Nanobody variants against a bacterial DUF1874 protein

The site on this bacterial DUF1874 domain-containing protein posed a problem of mixed chemistry. Leucines, alanines and glycines lay close to charged glutamates and lysines, across strands, loops and a helical flank. A binder, here a nanobody (VHH), had to displace water from this uneven surface and offer enough in return. All structures and outcomes below were computational, with predictions rather than assays deciding each comparison.

Target sequence: MKLGLLNTSICTACGTFKLEDLTIEEAKKIAKENKNNLLSAIGHDSTAEIMSEILEVPVEVNRIQFVQEAGQAALVFKILGRPKEGQILDKKAVEEIGYKFQLLGRLD

Starting nanobody: DVQLVESGGGLVQPGGSLRLSCVASGFFIFLYIMGWVRQAPGKGLEWVSEIRISGSTYYADSVKGRFAISRDNAKNTLYLQMNRLKPEDTAVYYCARGEIRRLRNLYAGQGTQVTVSS

Folding the sequences together gives this model.
């Protein structure tokens, strides 16, 4: 069972879900522990590149519809605002805007 | 499918040590309370130890200071380090997955036999 990588927190089925904010260090630890067991649902090159830099693991671009299974976890990357007019979306930009990671667990 | 596979049991002399392993499949162990229960010959199930989602560990009084529960999330594996084993520790040991706040009856494996005898 693979660790999902998402840019939105969504319940893809009826069930019990747990959503928790993570520190950046917690997100890195989880990503590194699962580095050979990732399932990206990140559809944009810039987002995948930024997540790869922050998490320090390769994040692939993969344009799929993620359907979370019972017992599956996902890391959710969330940018906490909109870019300034004319701002290129890169790691520096998301650090200025603010971002966080969340753990989305499906328990059943 | 949810599956728990226990291993690492065996015959050991009093005062000896064993490390039990439980490999989980079909779910991530760090999402759940995980624990160990045991059944001595002719007796009911006894709760031994659990590890909470936070990583906090808890033990039955009979094993405190001798047993240590841990997990390796990368291997999806739960461990029980058992030291200074006593004949009273003789049992089949089962890995268990709990609900959000409580360990409940979710035993998927056959267990692993631990026998402490001279």
């Amino acid at each position: 069972m693979k660790l999902g990588l998402l840019n939105t927190s969504i319940c893809t089925a009826c069930g019990t879900f747990k959503l928790e904010d993570l520190t950046i260090e917690e997100a890195k630890k989880i990503a590194k522990e699962n580095k050979n067991n990732l399932l990206s649902a990140i559809g944009h090159d810039s987002t995948a590149e930024i997540m790869s830099e922050i998490l320090e693991v390769p994040v692939e671009v993969n344009r799929i519809q993620f359907v979370q299974e019972a017992g599956q976890a996902a890391l959710v990357f969330k940018i906490l605002g909109r870019p300034k007019e004319g701002q290129i979306l890169d790691k520096k930009a998301v650090e200025e805007i603010g971002y966080k990671f969340q753990l989305l667990g499906r328990l059943d | 499918d949810v599956q728990l596979v226990e291993s690492g049991g065996g015959l050991v002399q009093p005062g000896g040590s064993l490390r039990l392993s439980c490999v989980a499949s079909g779910f991530f162990i760090f999402l759940y309370i995980m624990g160990w229960v045991r059944q001595a010959p002719g007796k009911g199930l006894e709760w031994v130890s659990e590890i909470r989602i936070s990583g906090s560990t808890y033990y039955a009084d009979s094993v405190k200071g001798r047993f240590a529960i841990s997990r390796d999330n990368a291997k999806n594996t739960l461990y029980l380090q058992m030291n200074r084993l006593k004949p009273e520790d003789t049992a089949v040991y089962y890995c268990a997955r709990g609900e959000i706040r409580r360990l409940r009856n979710l035993y998927a494996g056959q267990g692993t036999q631990v026998t402490v005898s001279s």

Residues were numbered sequentially along each chain, not by an antibody scheme. In the starting model, most contacts came from the nanobody's first hypervariable loop. Binder Phe28 lay against target Met1, Lys2, Leu3 and Gln72, and its backbone formed a hydrogen bond with the backbone of target Gly71. Binder Phe27, Leu31 and Tyr32 gathered around the same glycine, while binder Phe30 covered target Ala73 and Leu103. Outside the loop, binder Ala74 touched target Glu33 in a helix. Each trial was made from the best design so far, called the parent, and compared with it.

Trial 1. With Tyr32Ile, predicted affinity went sharply down. In the parent, the tyrosine rested against target Gly71 and Leu107 and hydrogen-bonded to the Leu107 backbone. Isoleucine offered neither the flat ring nor the hydroxyl, and the variant could not be placed reliably on the target. This trial alone could not tell which loss mattered.

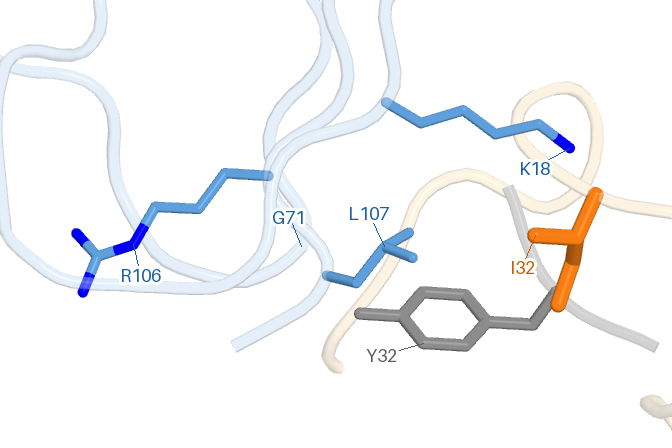
Tyr32Ile near target Gly71, Arg106 and Leu107, with the old side chain in gray, the new one in orange and target residues in blue. Throughout, dashed lines are the polar contacts of just the one model drawn; the text goes by what most predictions agree on, which may be fewer bonds.

Trial 2. Leu31Glu, compared with the parent, produced much looser predicted binding. The leucine had covered target Gly71, Ala73 and Gly105, small strand residues with no charge to balance a carboxylate. No dependable binding mode emerged for the variant, plausibly because stripping water from glutamate cost too much on such a surface.

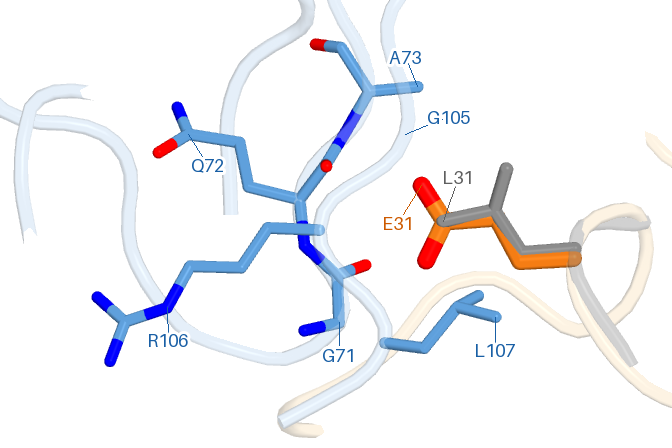
Leu31Glu, with the variant laid onto the parent's pose, beside target Gly71, Ala73 and Gly105.

Trial 3. When the binder acquired Leu31Trp, the complex was predicted to be far less stable. Tryptophan kept the position hydrophobic, yet the leucine's contacts with target Gly71, Ala73 and Gly105 gave way to an uncertain arrangement. The large, rigid indole probably did not fit where the loop approached these strands.

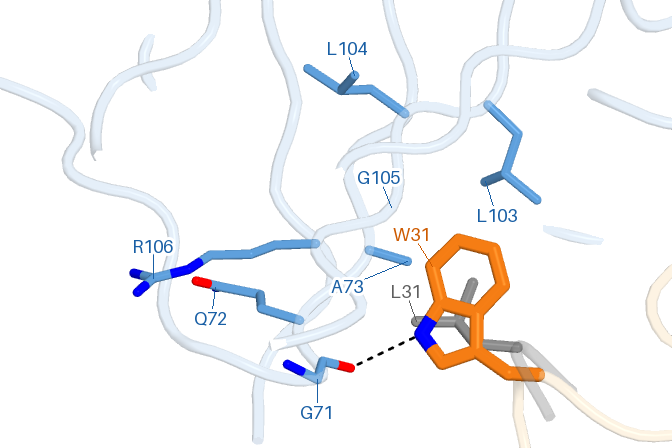
Leu31Trp with target Gly71, Ala73, Leu103 and Gly105.

Trial 4. Introduced into the parent, Phe28His was a setback for predicted binding. The phenyl ring had lain against the target's first three residues and Gln72, whereas the histidine variant had no trustworthy placement. A smaller, more polar ring was presumably a poorer partner for the nonpolar side chains of target Met1 and Leu3.

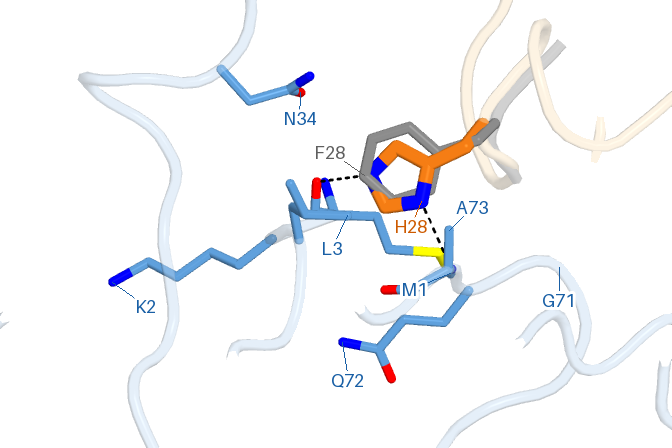
Phe28His among target Met1, Lys2, Leu3 and Gln72.

Trial 5. For Leu31Tyr, computed affinity fell steeply. The model gave no firm picture of what replaced the leucine's packing on target Gly71, Ala73 and Gly105. Together with the tryptophan result, this suggested that the patch had little room for an aromatic ring.

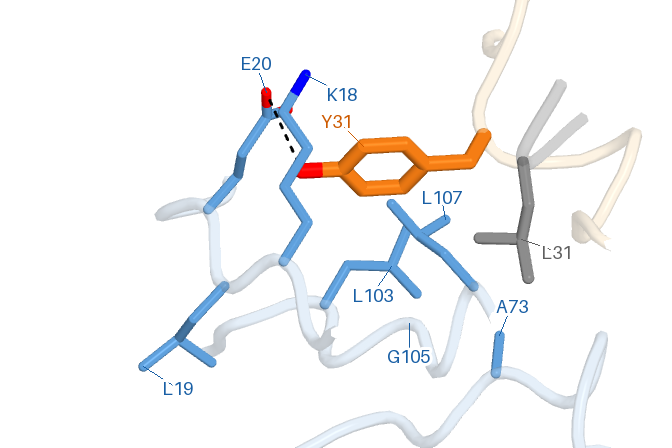
Leu31Tyr with target Glu20, Ala73, Leu103 and Gly105.

Trial 6. Set against the parent, Leu31Ile gave tighter predicted binding. Isoleucine kept the contacts with target Gly71 and Gly105 and traded Ala73 for Leu107. The two side chains were isomers, so the gain probably came from shape: branching closer to the backbone may have seated the same nonpolar volume better over the glycines. The mutation was carried forward.

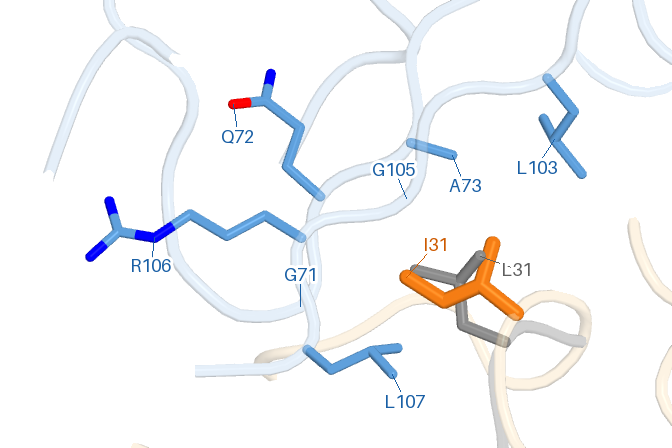
Leu31Ile beside target Gly71, Ala73, Gly105 and Leu107.

Trial 7. Once the binder carried Ile31Thr, the modelled complex was much less stable. Threonine preserved the branch near the backbone but put a hydroxyl in place of an ethyl group. The packing on target Gly71, Gly105 and Leu107 was not reproduced with any confidence, which suggested that branching was insufficient without the nonpolar surface.

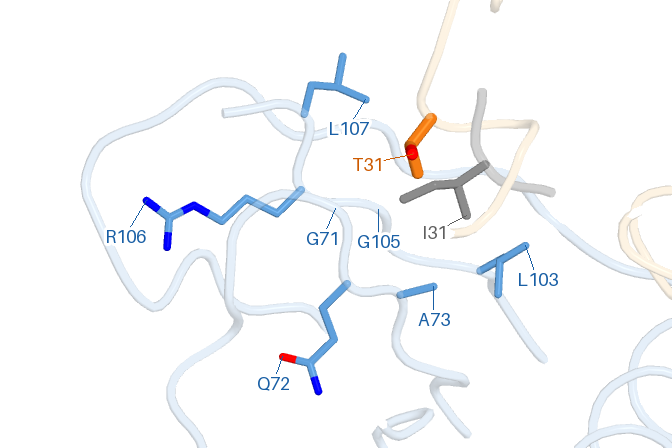
Ile31Thr near target Gly71, Gly105 and Leu107.

Trial 8. In this binder, Phe28Tyr was a large setback for predicted binding. The parent's phenylalanine now touched target Ala73 as well as Met1, Lys2, Leu3 and Gln72. One added hydroxyl left the binding mode unresolved, perhaps because it lengthened the side chain in a confined space or lacked a hydrogen-bond partner there.

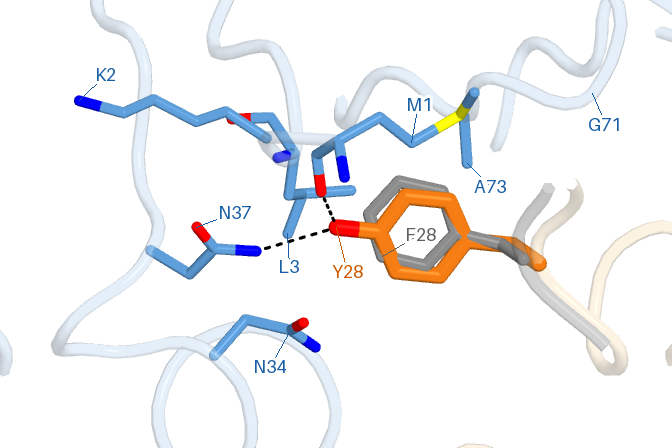
Phe28Tyr with target Met1, Leu3, Asn34, Asn37 and Ala73.

Trial 9. Tyr32His sent predicted affinity far down. Histidine was aromatic and capable of hydrogen bonding, but no reliable complex showed it taking over the tyrosine's contacts with target Gly71 and Leu107. Its ring may have been too small and polar to cover them well.

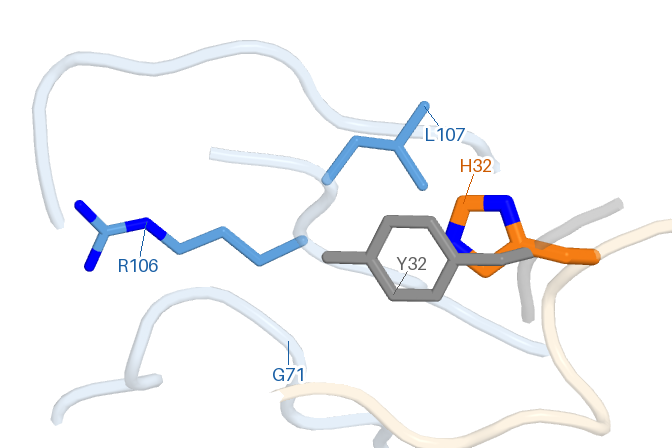
Tyr32His next to target Gly71, Arg106 and Leu107.

Trial 10. Gly26Tyr + Phe28Tyr produced far looser computed binding than the parent. Binder Gly26 had only grazed target Met1 and Ala70, while Phe28 had supplied broad packing and the backbone hydrogen bond to target Gly71. The double variant could not be positioned with confidence. Because Phe28Tyr had already done badly alone, the trial showed only that Gly26Tyr did not rescue it.

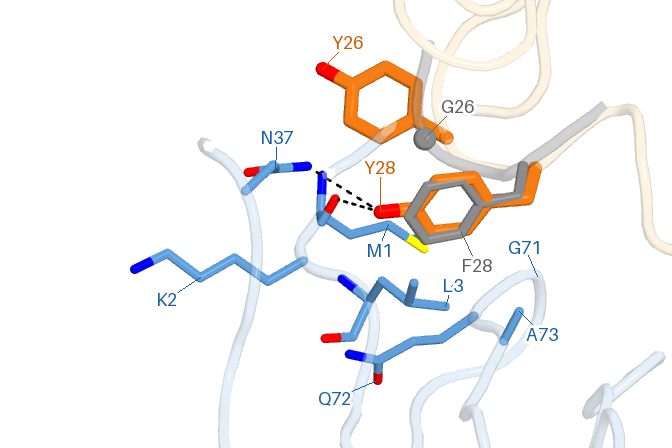
Gly26Tyr + Phe28Tyr with target Met1, Lys2, Leu3 and Gly71.

Trial 11. With Phe28Thr in the binder, the complex was expected to be far less stable. Threonine kept the backbone hydrogen bond to target Gly71 and added another bond to that backbone, but lost the packing on Met1, Lys2, Leu3, Gln72 and Ala73. Elsewhere, binder Ile31 reached target Ala73 and binder Asn73 bonded to target Glu33, while binder Phe27 and Ala74 lost their contacts. The new hydrogen bonds apparently could not repay the lost packing.

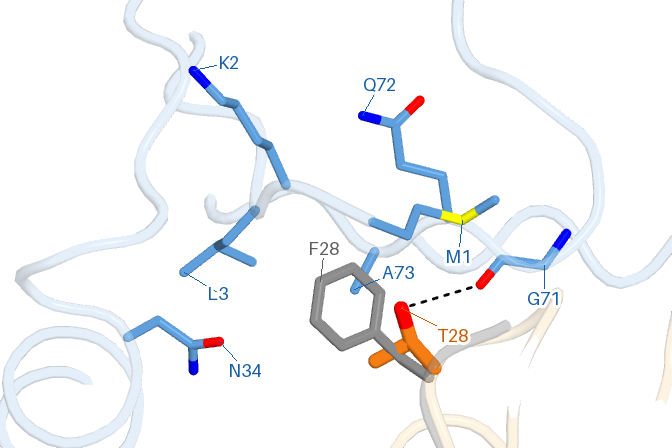
Phe28Thr beside target Leu3, Gly71, Gln72 and Ala73.

Trial 12. Placed in the parent, Ile31Gly was a severe setback for modelled binding. It removed the side chain that had covered target Gly71, Gly105 and Leu107, and the prediction no longer settled on a credible complex. An unfilled gap and a more flexible loop were both plausible causes.

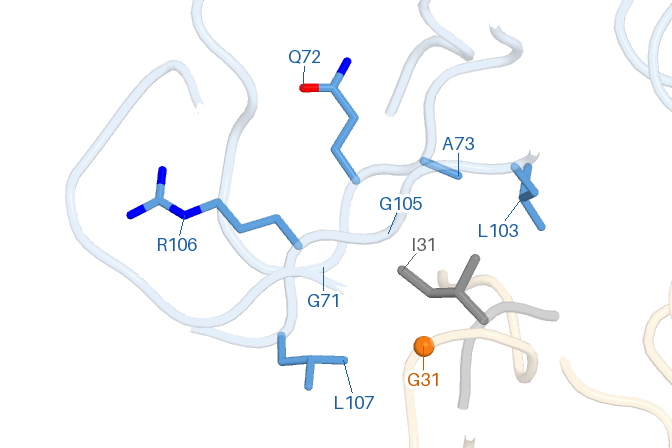
Ile31Gly with target Gly71, Gly105 and Leu107.

Trial 13. With Phe27His, predicted affinity went down. Both the old and the new ring lay against target Gly71, so the contacts did not explain the difference. The greater cost of removing water from histidine was one possibility.

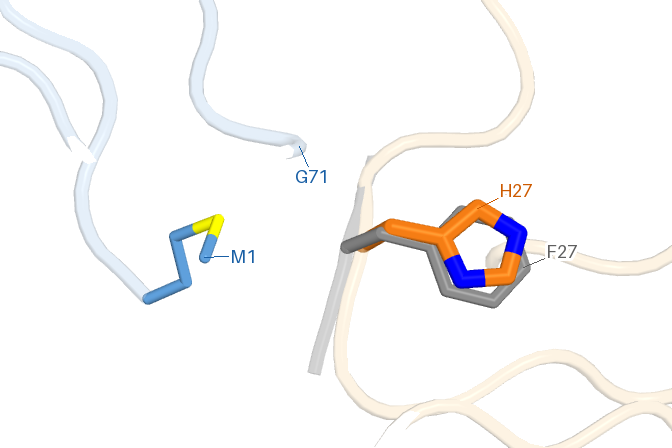
Phe27His near target Met1 and Gly71.

Trial 14. Relative to the parent, Phe28Trp + Ile53His gave looser predicted binding. Tryptophan kept target Leu3, Gln72, Ala73 and the Gly71 hydrogen bond, but left Met1 and Lys2 and reached Asn34 in the helix. Histidine retained the isoleucine's contact with target Lys18 and added a backbone hydrogen bond to it. Binder Phe30 gained contacts with target Lys18 and Gly105, whereas binder Phe27 came off target Gly71 and binder Tyr32 stopped packing against target Leu107. The indole may have displaced the loop, but neither mutation was tested alone.

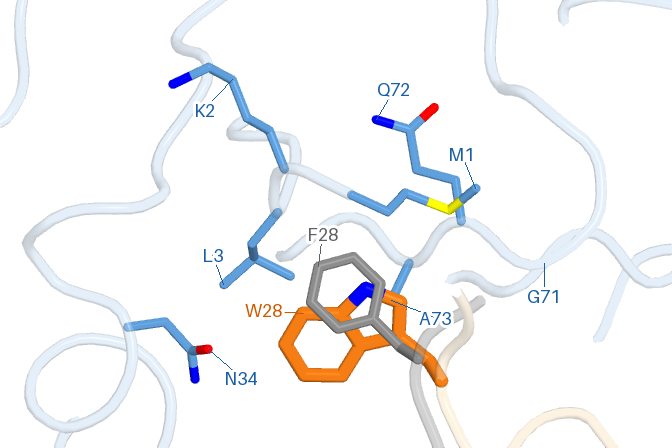
Phe28Trp among target Met1, Leu3, Asn34 and Gln72.

Trial 15. When the binder took on Ile53Arg + Ile100Val, the complex was predicted to be more stable. Position 53, in the second hypervariable loop, exchanged its contact with target Lys18 for packing on Glu20 and Leu103 and a salt bridge to Glu20. Arginine seemed suited to these strand residues, offering a hydrocarbon stem to the leucine and a positive tip to the glutamate. Binder position 100 made no lasting target contact before or after. Arginine was therefore the likelier cause, although no variant isolated it, and both mutations were carried forward.

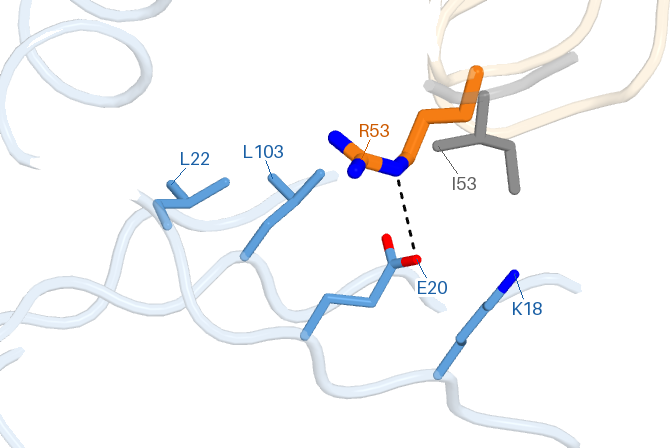
Ile53Arg with target Lys18, Glu20, Leu22 and Leu103.

Trial 16. Introduced into the new parent, Phe28Met improved predicted binding. Methionine touched the same target residues as phenylalanine, namely Met1, Lys2, Leu3, Gln72 and Ala73, and kept the backbone hydrogen bond to Gly71. The contacts thus did not account for the gain, though a flexible nonpolar chain may have followed the surface more closely than a rigid ring. This variant became the parent.

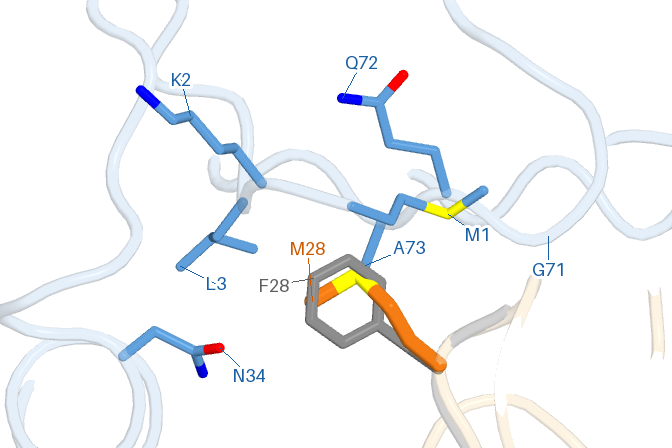
Phe28Met among target Met1, Lys2, Leu3, Gln72 and Ala73.

Trial 17. For Met28Gly, computed affinity was down. Glycine only brushed target Met1 and Gly71, the backbone hydrogen bond disappeared, and the nanobody shifted. Binder Phe27 left target Gly71, and binder Phe30 moved from target Ile30 and Leu103 to Glu33. Binder Ser54 met target Glu26, and binder Arg71 formed a salt bridge with target Glu33. These new helix contacts did not appear to replace the anchoring that methionine had provided.

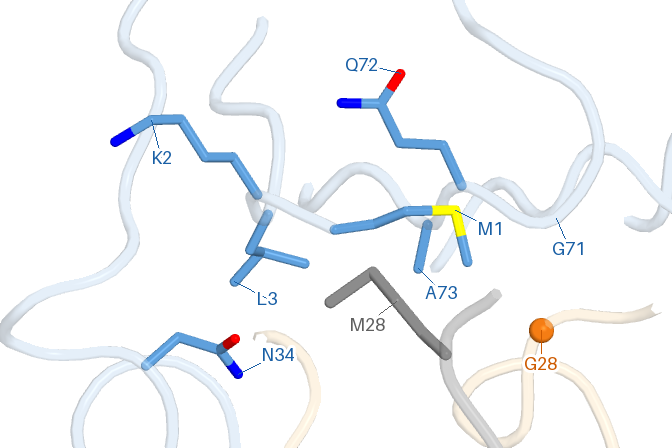
Met28Gly beside target Met1, Leu3, Gly71 and Gln72.

Trial 18. Tyr32Leu, compared with the parent, produced much looser predicted binding. In this parent, the tyrosine packed against target Gly71 and Leu107 and hydrogen-bonded to both backbones. Leucine made only glancing contact with Leu107, and neighboring binder Ile31 lost target Gly105. As with isoleucine earlier, an aliphatic side chain seemed unable to stand in for the ring.

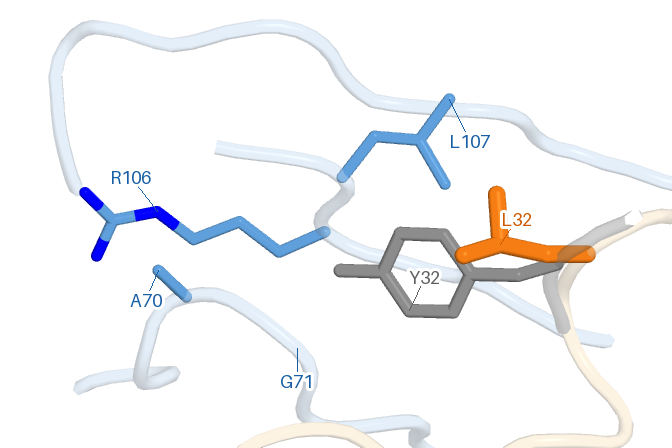
Tyr32Leu near target Ala70, Gly71, Arg106 and Leu107.

Trial 19. With Tyr32Phe in the binder, the complex was predicted to be about as stable as before. Phenylalanine kept the packing on target Gly71 and Leu107 without either hydrogen bond, and binder Ile31 lost its contact with target Leu107. The six-membered ring therefore appeared to matter more than the hydroxyl, whose bonds may only have offset those it gave up with water. The parent kept its tyrosine.

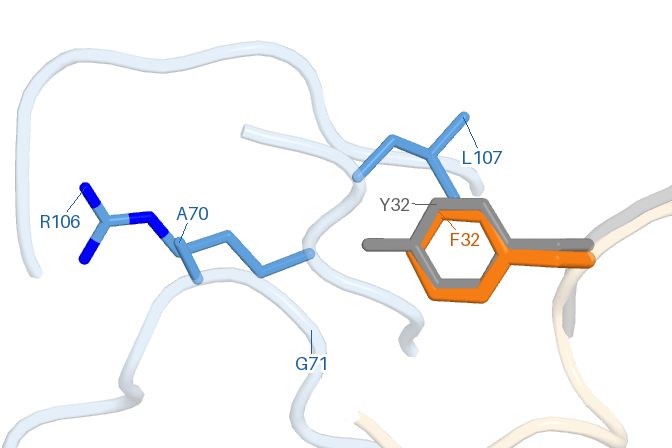
Tyr32Phe near target Ala70, Gly71, Arg106 and Leu107.

The best design overall came from trial 16 and differed from the start by Phe28Met + Leu31Ile + Ile53Arg + Ile100Val. Its predicted binding was far better than that of the starting nanobody, and its interface was modelled with confidence.

Final nanobody: DVQLVESGGGLVQPGGSLRLSCVASGFMIFIYIMGWVRQAPGKGLEWVSEIRRSGSTYYADSVKGRFAISRDNAKNTLYLQMNRLKPEDTAVYYCARGEVRRLRNLYAGQGTQVTVSS

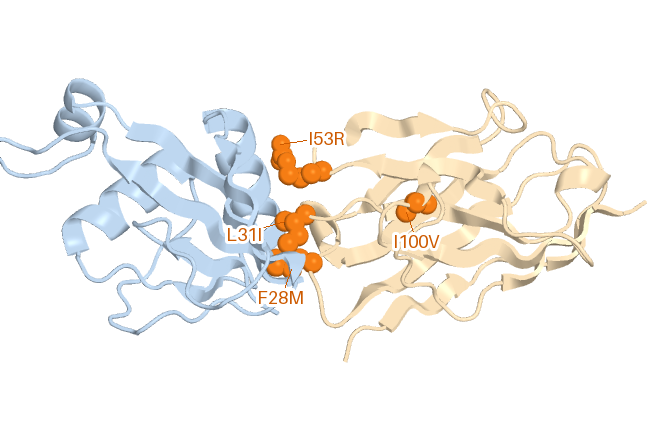
The whole final complex, with the target in pale blue, the binder in pale orange and the side chains that differ from the start as orange spheres.

Overall, the predictions favored a closely fitted, largely nonpolar first loop around target Gly71, with binder positions 28, 31 and 32 carrying the interface. Position 28 did best with methionine, followed by phenylalanine, each packing against the target's N-terminal residues while the backbone bonded to Gly71. Position 31 called for a medium aliphatic side chain over target Gly71 and Gly105, with isoleucine ahead of leucine. Position 32 called for tyrosine or phenylalanine against target Gly71 and Leu107.

Around that core, the predictions preferred phenylalanine to histidine at binder position 27. They also favored arginine at 53, facing target Glu20, though only in a pair with Ile100Val. Binder Phe30 covered target Ile30, Ala73 and Leu103 but was never varied. The choices to avoid, by these predictions, were histidine, tyrosine, threonine, glycine and possibly tryptophan at 28; glutamate, threonine, glycine or a bulky ring at 31; and histidine or a branched aliphatic residue at 32. In this loop, the predictions favored well-shaped nonpolar packing over extra hydrogen bonds.